Side-chain swaps in a minibinder for a Caenorhabditis japonica ankyrin-repeat protein

Target, an ANK_REP_REGION domain-containing protein (possibly a single domain of it): MFGYNALVCAVKAKAMDCIVAIRDAGGFIDSTAQKIGVELCLAVYQNDVELLKCNEAAGIHMGEKDYDNRTALHVAVSLNKPEIVAYLLQCGLDPNEKDDFGMTPIGEARRRGLENIERMMITYRPPELQNGGGEVFHME

Starting binder, 63 residues: MSKIERLEEELRRVERELREEGESNYEIFRRARRVLKKYKNDFSPDEIDYFFDFIQDLVFFRQ

Here is the predicted structure of the unmutated complex.
């Protein structure tokens, strides 16, 4: 028995107002890291940016890995989805994360000739400025 | 038969068998990826990229 809580349901329904309310009340998703990684990768396969954003709003660690240790960033690069790549980089996903095949998102971008996506990964820096107050500790 | 053609044939067989058993697209996709992983050392990174695309098309975008 797993996955039956109000926050999981709200994320699947993309009910952002409910997600925020449940999080404010202390709710959290109690799924395994691997199941979370699978759901994130599936959202990328479906080109479902809103589902990704709902997962982030629900407090999900966006870098969770699927059964092959691939992240949503690996998948977004493989599918040539630059909007999703940019979003995931903003979430802090690592373009050098290795999967079980020894492959990285930046390596896949390079092999596939995806120059815009490769450039995003080379030039992107985690936000030094915060967009929600939680990143101020990155100030030198 | 080339090693690529042999793996393609195995992946098609896995997809057909699991689909006949009523497995979801996700479960078929996961099993196909597991088959690829068993042979990951037999293929170059470019060939692995090819099989990622092959499995995706086989499971989600097959006509």

The site combined helical target residues (Val38, Leu42, Tyr45, Leu79, Glu108, Arg111, Arg112) with loop residues (Asp66, Tyr67, Asp68, Arg70, Asp100, Phe101, Met103). The binder met it with its second and third helices. All structures and binding effects here were predicted by computation, and none were measured. Each variant was built on and compared with the baseline, the best design up to that point.

Y26I vs. the baseline: the predicted advantage went to the variant. On the binder's second helix, Tyr26 had rested against target Val38, Leu42 and Tyr67, whereas Ile26 touched only Leu42. A compact aliphatic side chain may have fitted that leucine better, though the contacts alone did not explain the gain. Ile26 was carried forward.

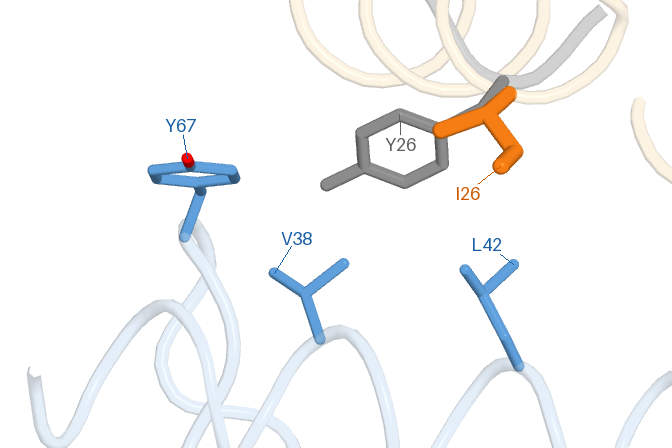
Y26I beside target Val38, Leu42 and Tyr67, with the old side chain in gray, the new one in orange and target residues in blue. Here and below, any dashes link polar atoms that lie close in one sampled model; some don't hold up in repeat predictions, and the text doesn't count them.

Once R33H was made, the binder was predicted to grip far more loosely than the baseline. Arg33, on the second helix, had formed salt bridges with target Asp66 and Asp68, despite the nearby positive charge of target Arg70. The variant could not be placed reliably. Histidine is shorter and mostly neutral, so the loss of those bridges was a likely cause.

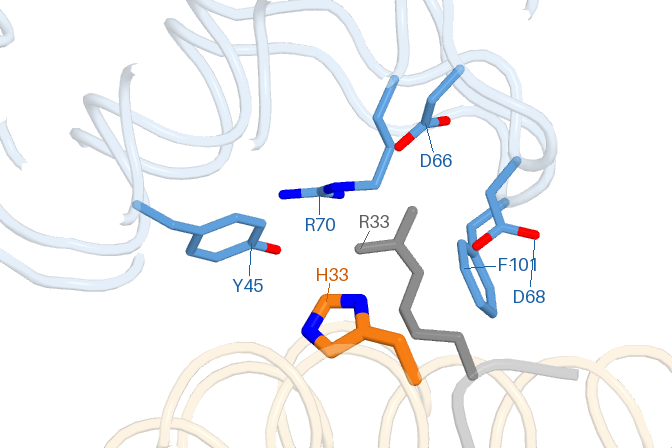
R33H with target Tyr45, Asp66, Asp68 and Arg70.

The takeaway for F52L was that modelled binding deteriorated. Phe52, on the binder's third helix, had lain against target Arg70 and Phe101, and Leu52 kept only Phe101. A flat ring can cover an arginine side chain, which the smaller leucine apparently could not reach. Phe52 stayed.

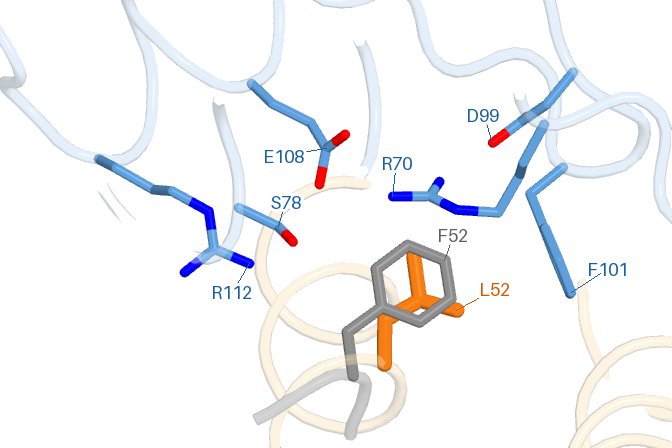
F52L near target Arg70, Phe101 and Arg112.

Assessed computationally, D46R performed like the baseline. Both Asp46 and Arg46, early in the third helix, merely grazed target Arg111, probably too lightly for the charge reversal to matter. Binder Pro45 lost its contact with target Met103 at no evident cost. The swap was not kept.

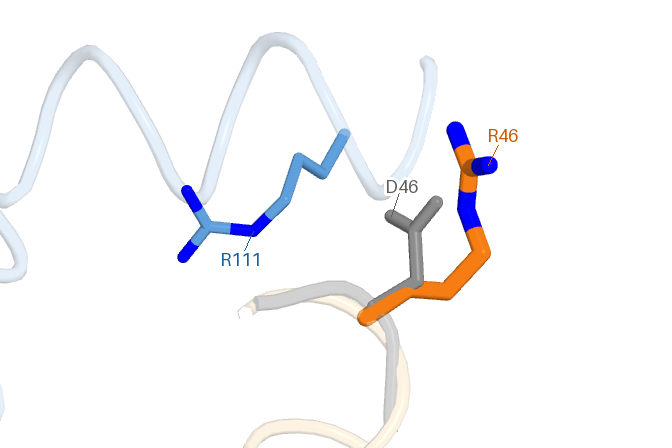
D46R beside target Arg111.

Introducing P45I sharply lowered predicted binding. Pro45, at the start of the third helix, had nestled against target Met103 and Arg111. Ile45 retained only Arg111, and a new salt bridge from binder Asp49 to target Arg112 did not compensate. Proline's rigid ring suits the first turn of a helix, so its removal may have disturbed the local shape.

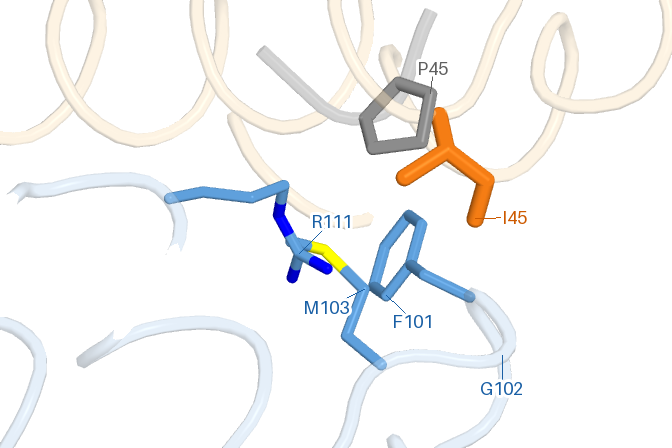
P45I among target Phe101, Met103 and Arg111.

L36T with Q56I vs. the baseline: the baseline held a large predicted advantage. Binder Leu36, on the second helix, had pressed against target Phe101, while Gln56, on the third, had only brushed target Leu79. No dependable arrangement of the complex emerged. Threonine offers less nonpolar surface than leucine, and both new residues branch close to the backbone, which can strain a helix, but their effects could not be separated.

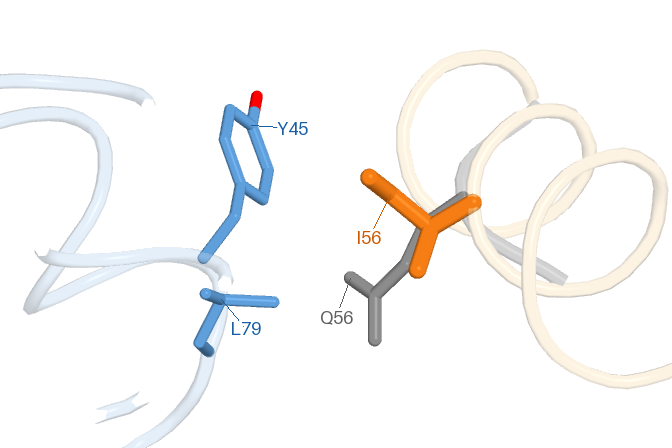
Q56I near target Tyr45 and Leu79, with the variant laid onto the earlier design's pose.

With F29L in place, the binder was expected to grip more tightly than the baseline. Leu29 preserved the contact that Phe29 had made from the second helix to target Tyr45, and binder Phe60 newly reached target Leu42. The smaller side chain may have let neighbouring nonpolar surfaces settle closer together. Leu29 joined Ile26 in the baseline.

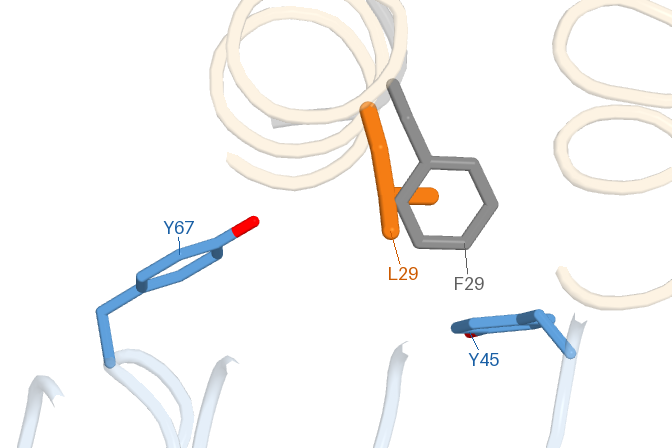
F29L beside target Tyr45 and Tyr67.

For K37D with D49E, the takeaway was a steep fall in predicted binding. Binder Lys37, on the second helix, had bridged target Asp68 and Asp100 and leaned on Phe101. Binder Asp49, on the third, had paired with target Arg111 and made a backbone hydrogen bond with Arg112, close to the like-charged Glu108. The variant's placement was uncertain. An acid facing two aspartates was a plausible problem, but the longer Glu49 could also have contributed.

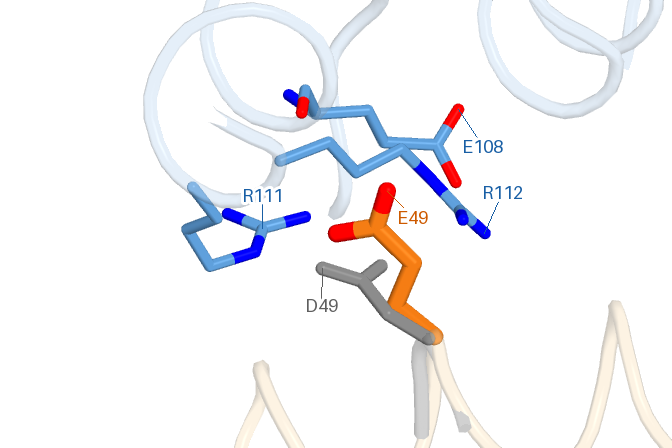
D49E near target Glu108, Arg111 and Arg112, with the variant laid onto the earlier design's pose.

R33I, when assessed, underperformed the baseline by a wide margin in the prediction and gave no trustworthy complex. Isoleucine could supply neither of binder Arg33's salt bridges to target Asp66 and Asp68, which presumably left those carboxylates without a polar partner.

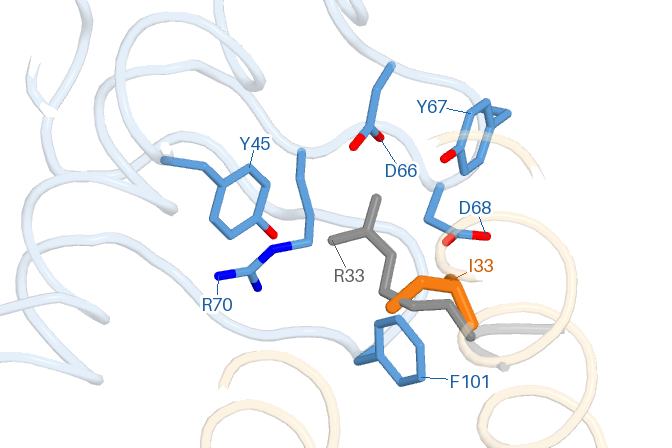
R33I near target Asp66, Asp68 and Arg70, with the variant laid onto the earlier design's pose.

Introducing R33E greatly lowered computed binding, and the binder's position was again unresolved. Glutamate might in principle have paired with target Arg70, but it put a negative charge where Arg33 had engaged target Asp66 and Asp68. Repulsion from that pair probably dominated. Arg33 stayed.

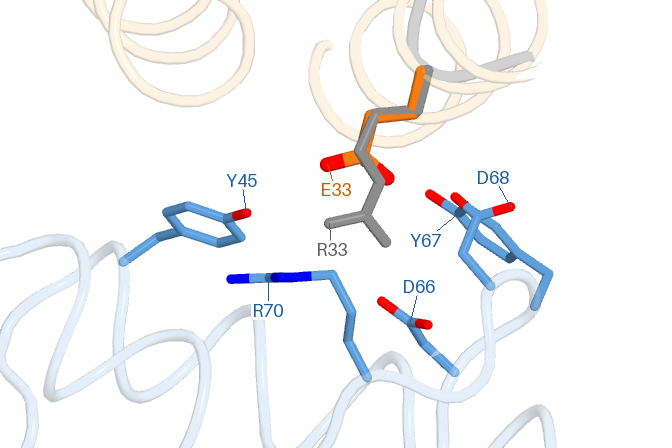
R33E near target Asp66, Asp68 and Arg70, with the variant laid onto the earlier design's pose.

R30Y with R33H vs. the baseline: the prediction favored the variant. On the second helix, Arg30 had touched only target Tyr67. Tyr30 lay against Val38, Asp66 and Tyr67 and hydrogen-bonded to Asp66. One turn along, His33 gave up arginine's salt bridges but sat against target Asp68 and hydrogen-bonded to it, while binder Phe60 left target Leu42.

The two residues thus divided the aspartates between them, and His33 also removed the like-charge encounter with target Arg70. That could explain why histidine was accommodated here after faring poorly earlier, although the baseline had also acquired Leu29 in between. Both swaps were carried forward.

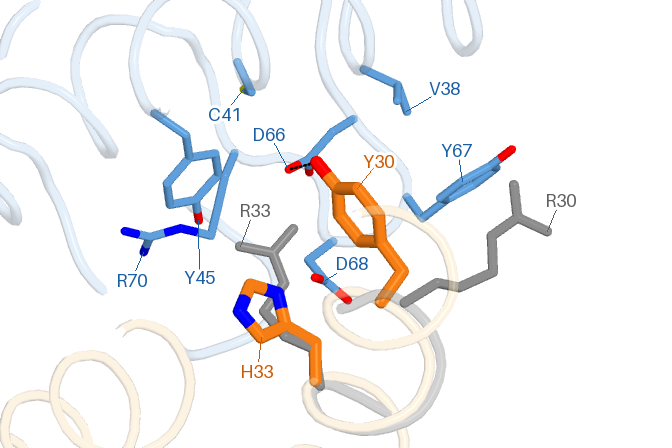
R30Y and R33H with target Val38, Asp66, Tyr67 and Asp68.

Once Q56L was made, the binder's modelled grip was about as tight as the baseline's. Gln56, on the third helix, had by then settled against target Leu79. Leu56 kept that contact and added target Tyr45, which binder Ile26 also reached. The extra nonpolar contact brought no clear benefit, and Gln56 stayed.

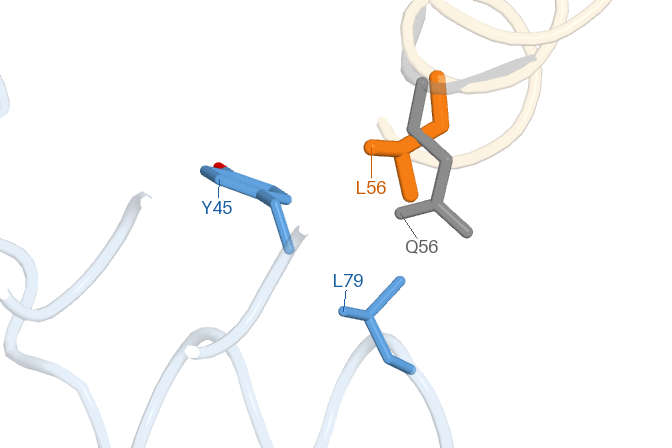
Q56L beside target Tyr45 and Leu79.

The takeaway for D42K was that predicted binding held steady. Neither aspartate nor lysine at this position, at the end of the binder's second helix, made lasting contact with the target, which probably explained the indifference to charge. The swap was not adopted.

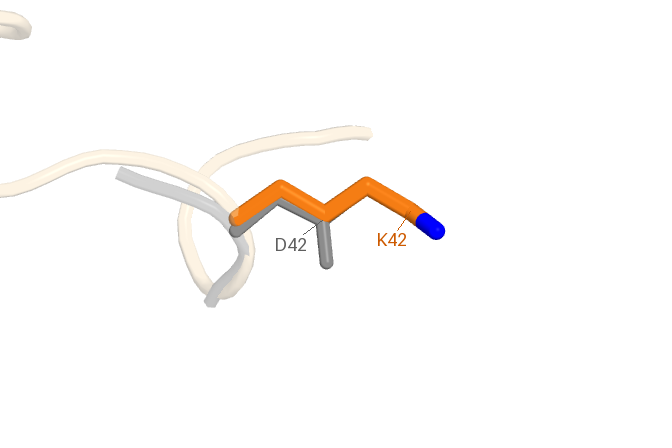
D42K, with no target residue close enough to be drawn.

Assessed in the model, Y30R fell far short of the baseline. Restoring arginine left binder position 30 touching only target Tyr67, without the Val38 contact or the hydrogen bond to Asp66. Binder His33 also stopped resting against target Asp68, and the return of binder Phe60 to target Leu42 did not make up for it. This reversal showed that the His33 design depended on Tyr30, which was retained. Tyr30 alongside Arg33 remained untested.

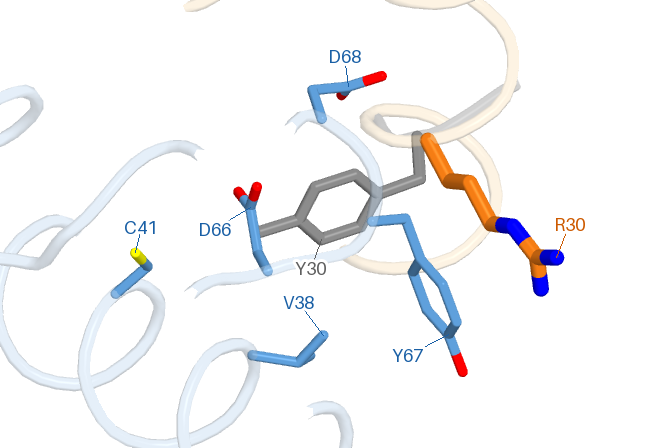
Y30R among target Val38, Asp66, Tyr67 and Asp68.

Introducing I26V with K37F cut predicted binding heavily and left no credible bound arrangement. Valine shortened the binder side chain that had touched target Leu42. Phenylalanine could reproduce neither Lys37's salt bridges to target Asp68 and Asp100 nor its hydrogen bond to the Tyr67 backbone. The lysine seemed the larger loss, but neither swap was tried alone.

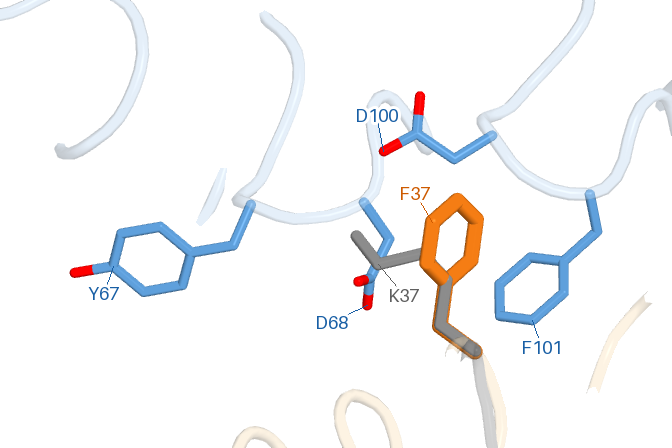
K37F near target Tyr67, Asp68, Asp100 and Phe101, with the variant laid onto the earlier design's pose.

P45Q vs. the baseline: the computed advantage lay with the baseline. Binder Gln45 traded proline's contact with target Arg111 for a hydrogen bond to the backbone of target Phe101, and binder Phe52 gained target Met103. Isoleucine had kept the Arg111 contact and still fared badly, so proline's shape or rigidity was the likelier common explanation.

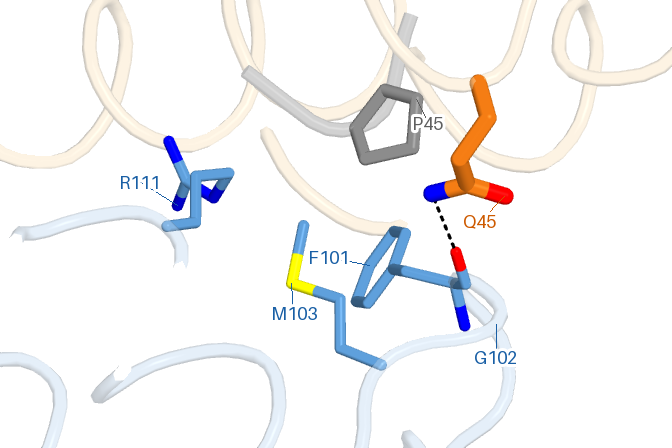
P45Q among target Phe101, Met103 and Arg111.

Once P45Q and Q63N were made together, the binder was predicted to grip more loosely than the baseline. Gln45 again bonded to the target Phe101 backbone instead of touching Arg111, while the binder's terminal residue 63 made no persistent contact in either form. Binder Ile26, His33 and Asp49 picked up contacts, but Lys40 lost target Phe101 and Ile48 lost target Met103. The outcome resembled P45Q alone, suggesting that Q63N did little. Neither was kept.

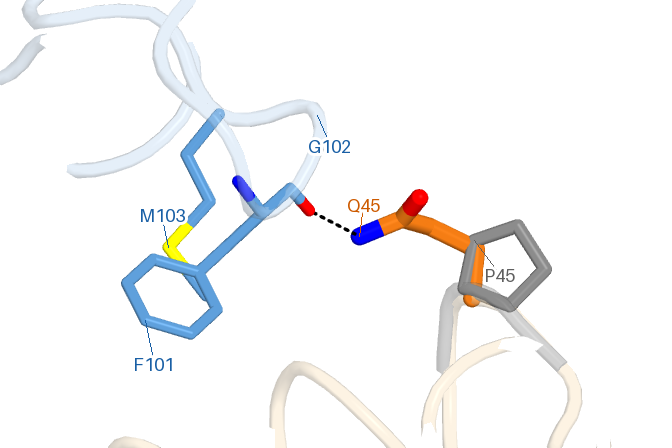
P45Q near target Phe101, Gly102 and Met103, with the old binder laid onto the new pose.

For F61Y, the takeaway was essentially unchanged predicted binding. Neither ring, in the binder's tail, stayed in touch with the target, so the added hydroxyl had no steady partner there. Phe61 stayed.

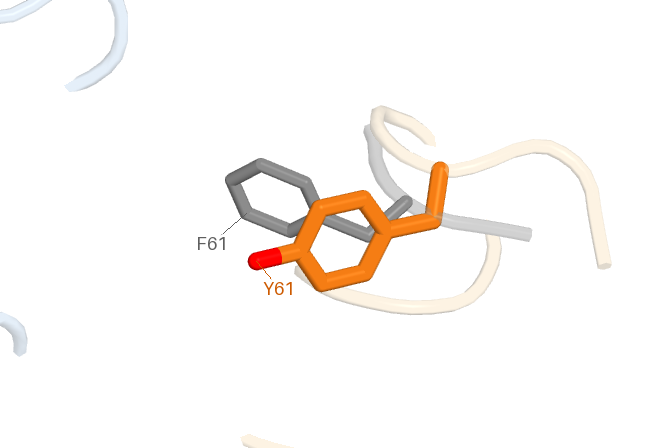
F61Y, with no target residue near enough to be shown.

E9A, when assessed, matched the baseline in computed binding. Position 9 lay on the binder's first helix and engaged the target as neither glutamate nor alanine, consistent with its charge being dispensable for binding. The baseline was unchanged.

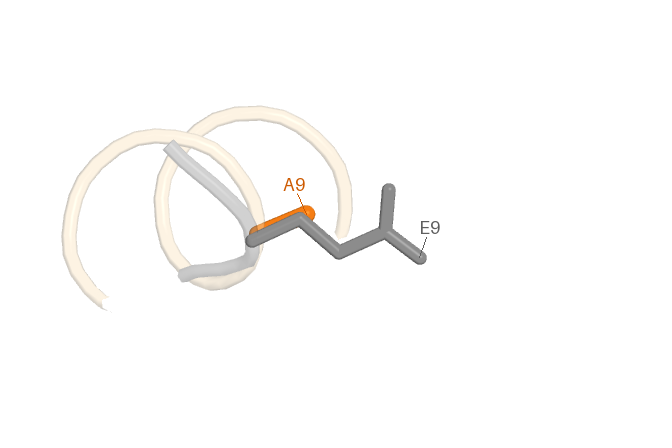
E9A, with no target residue within drawing range.

The best design carried Y26I, F29L, R30Y and R33H. Its interface was modelled with confidence, and its predicted binding was far better than that of the starting binder.

Final sequence: MSKIERLEEELRRVERELREEGESNIEILYRAHRVLKKYKNDFSPDEIDYFFDFIQDLVFFRQ

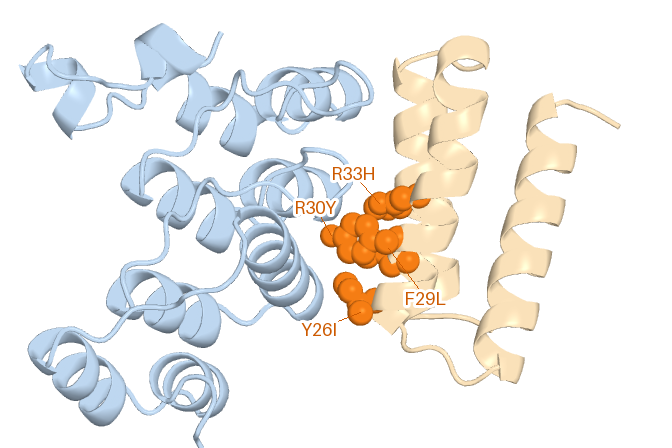
The whole final complex, with the target in pale blue, the binder in pale orange and the side chains that differ from the start as orange spheres.

Against this target, the predictions favored medium-sized aliphatic residues on the binder's second helix, with Ile26 on target Leu42 and Leu29 on target Tyr45. The target's acidic loops called for hydrogen-bond donors or positive charge. Binder Tyr30 covered Val38 and Tyr67 while bonding to Asp66, His33 served Asp68, and Lys37 bridged Asp68 and Asp100. Histidine at 33 was favored only alongside Tyr30. Without that tyrosine, arginine at 33 did far better than histidine, isoleucine or glutamate.

Target Phe101 was surrounded by binder Leu36, Lys37, Lys40, Ile48 and Phe52, with the aromatic ring at 52 preferred to leucine. On the third helix, Pro45 was favored over both alternatives, and Asp49 and Asp53 supplied acidic partners for target Arg111 and Arg112, though neither was tested alone.

The predictions argued against replacing Pro45, shrinking Phe52 or removing polar partners from the target's aspartates. They also counselled caution at Leu36 and Lys37, which were changed only in paired swaps. The swaps tried at binder positions 9, 42, 46, 56 and 61 made little predicted difference.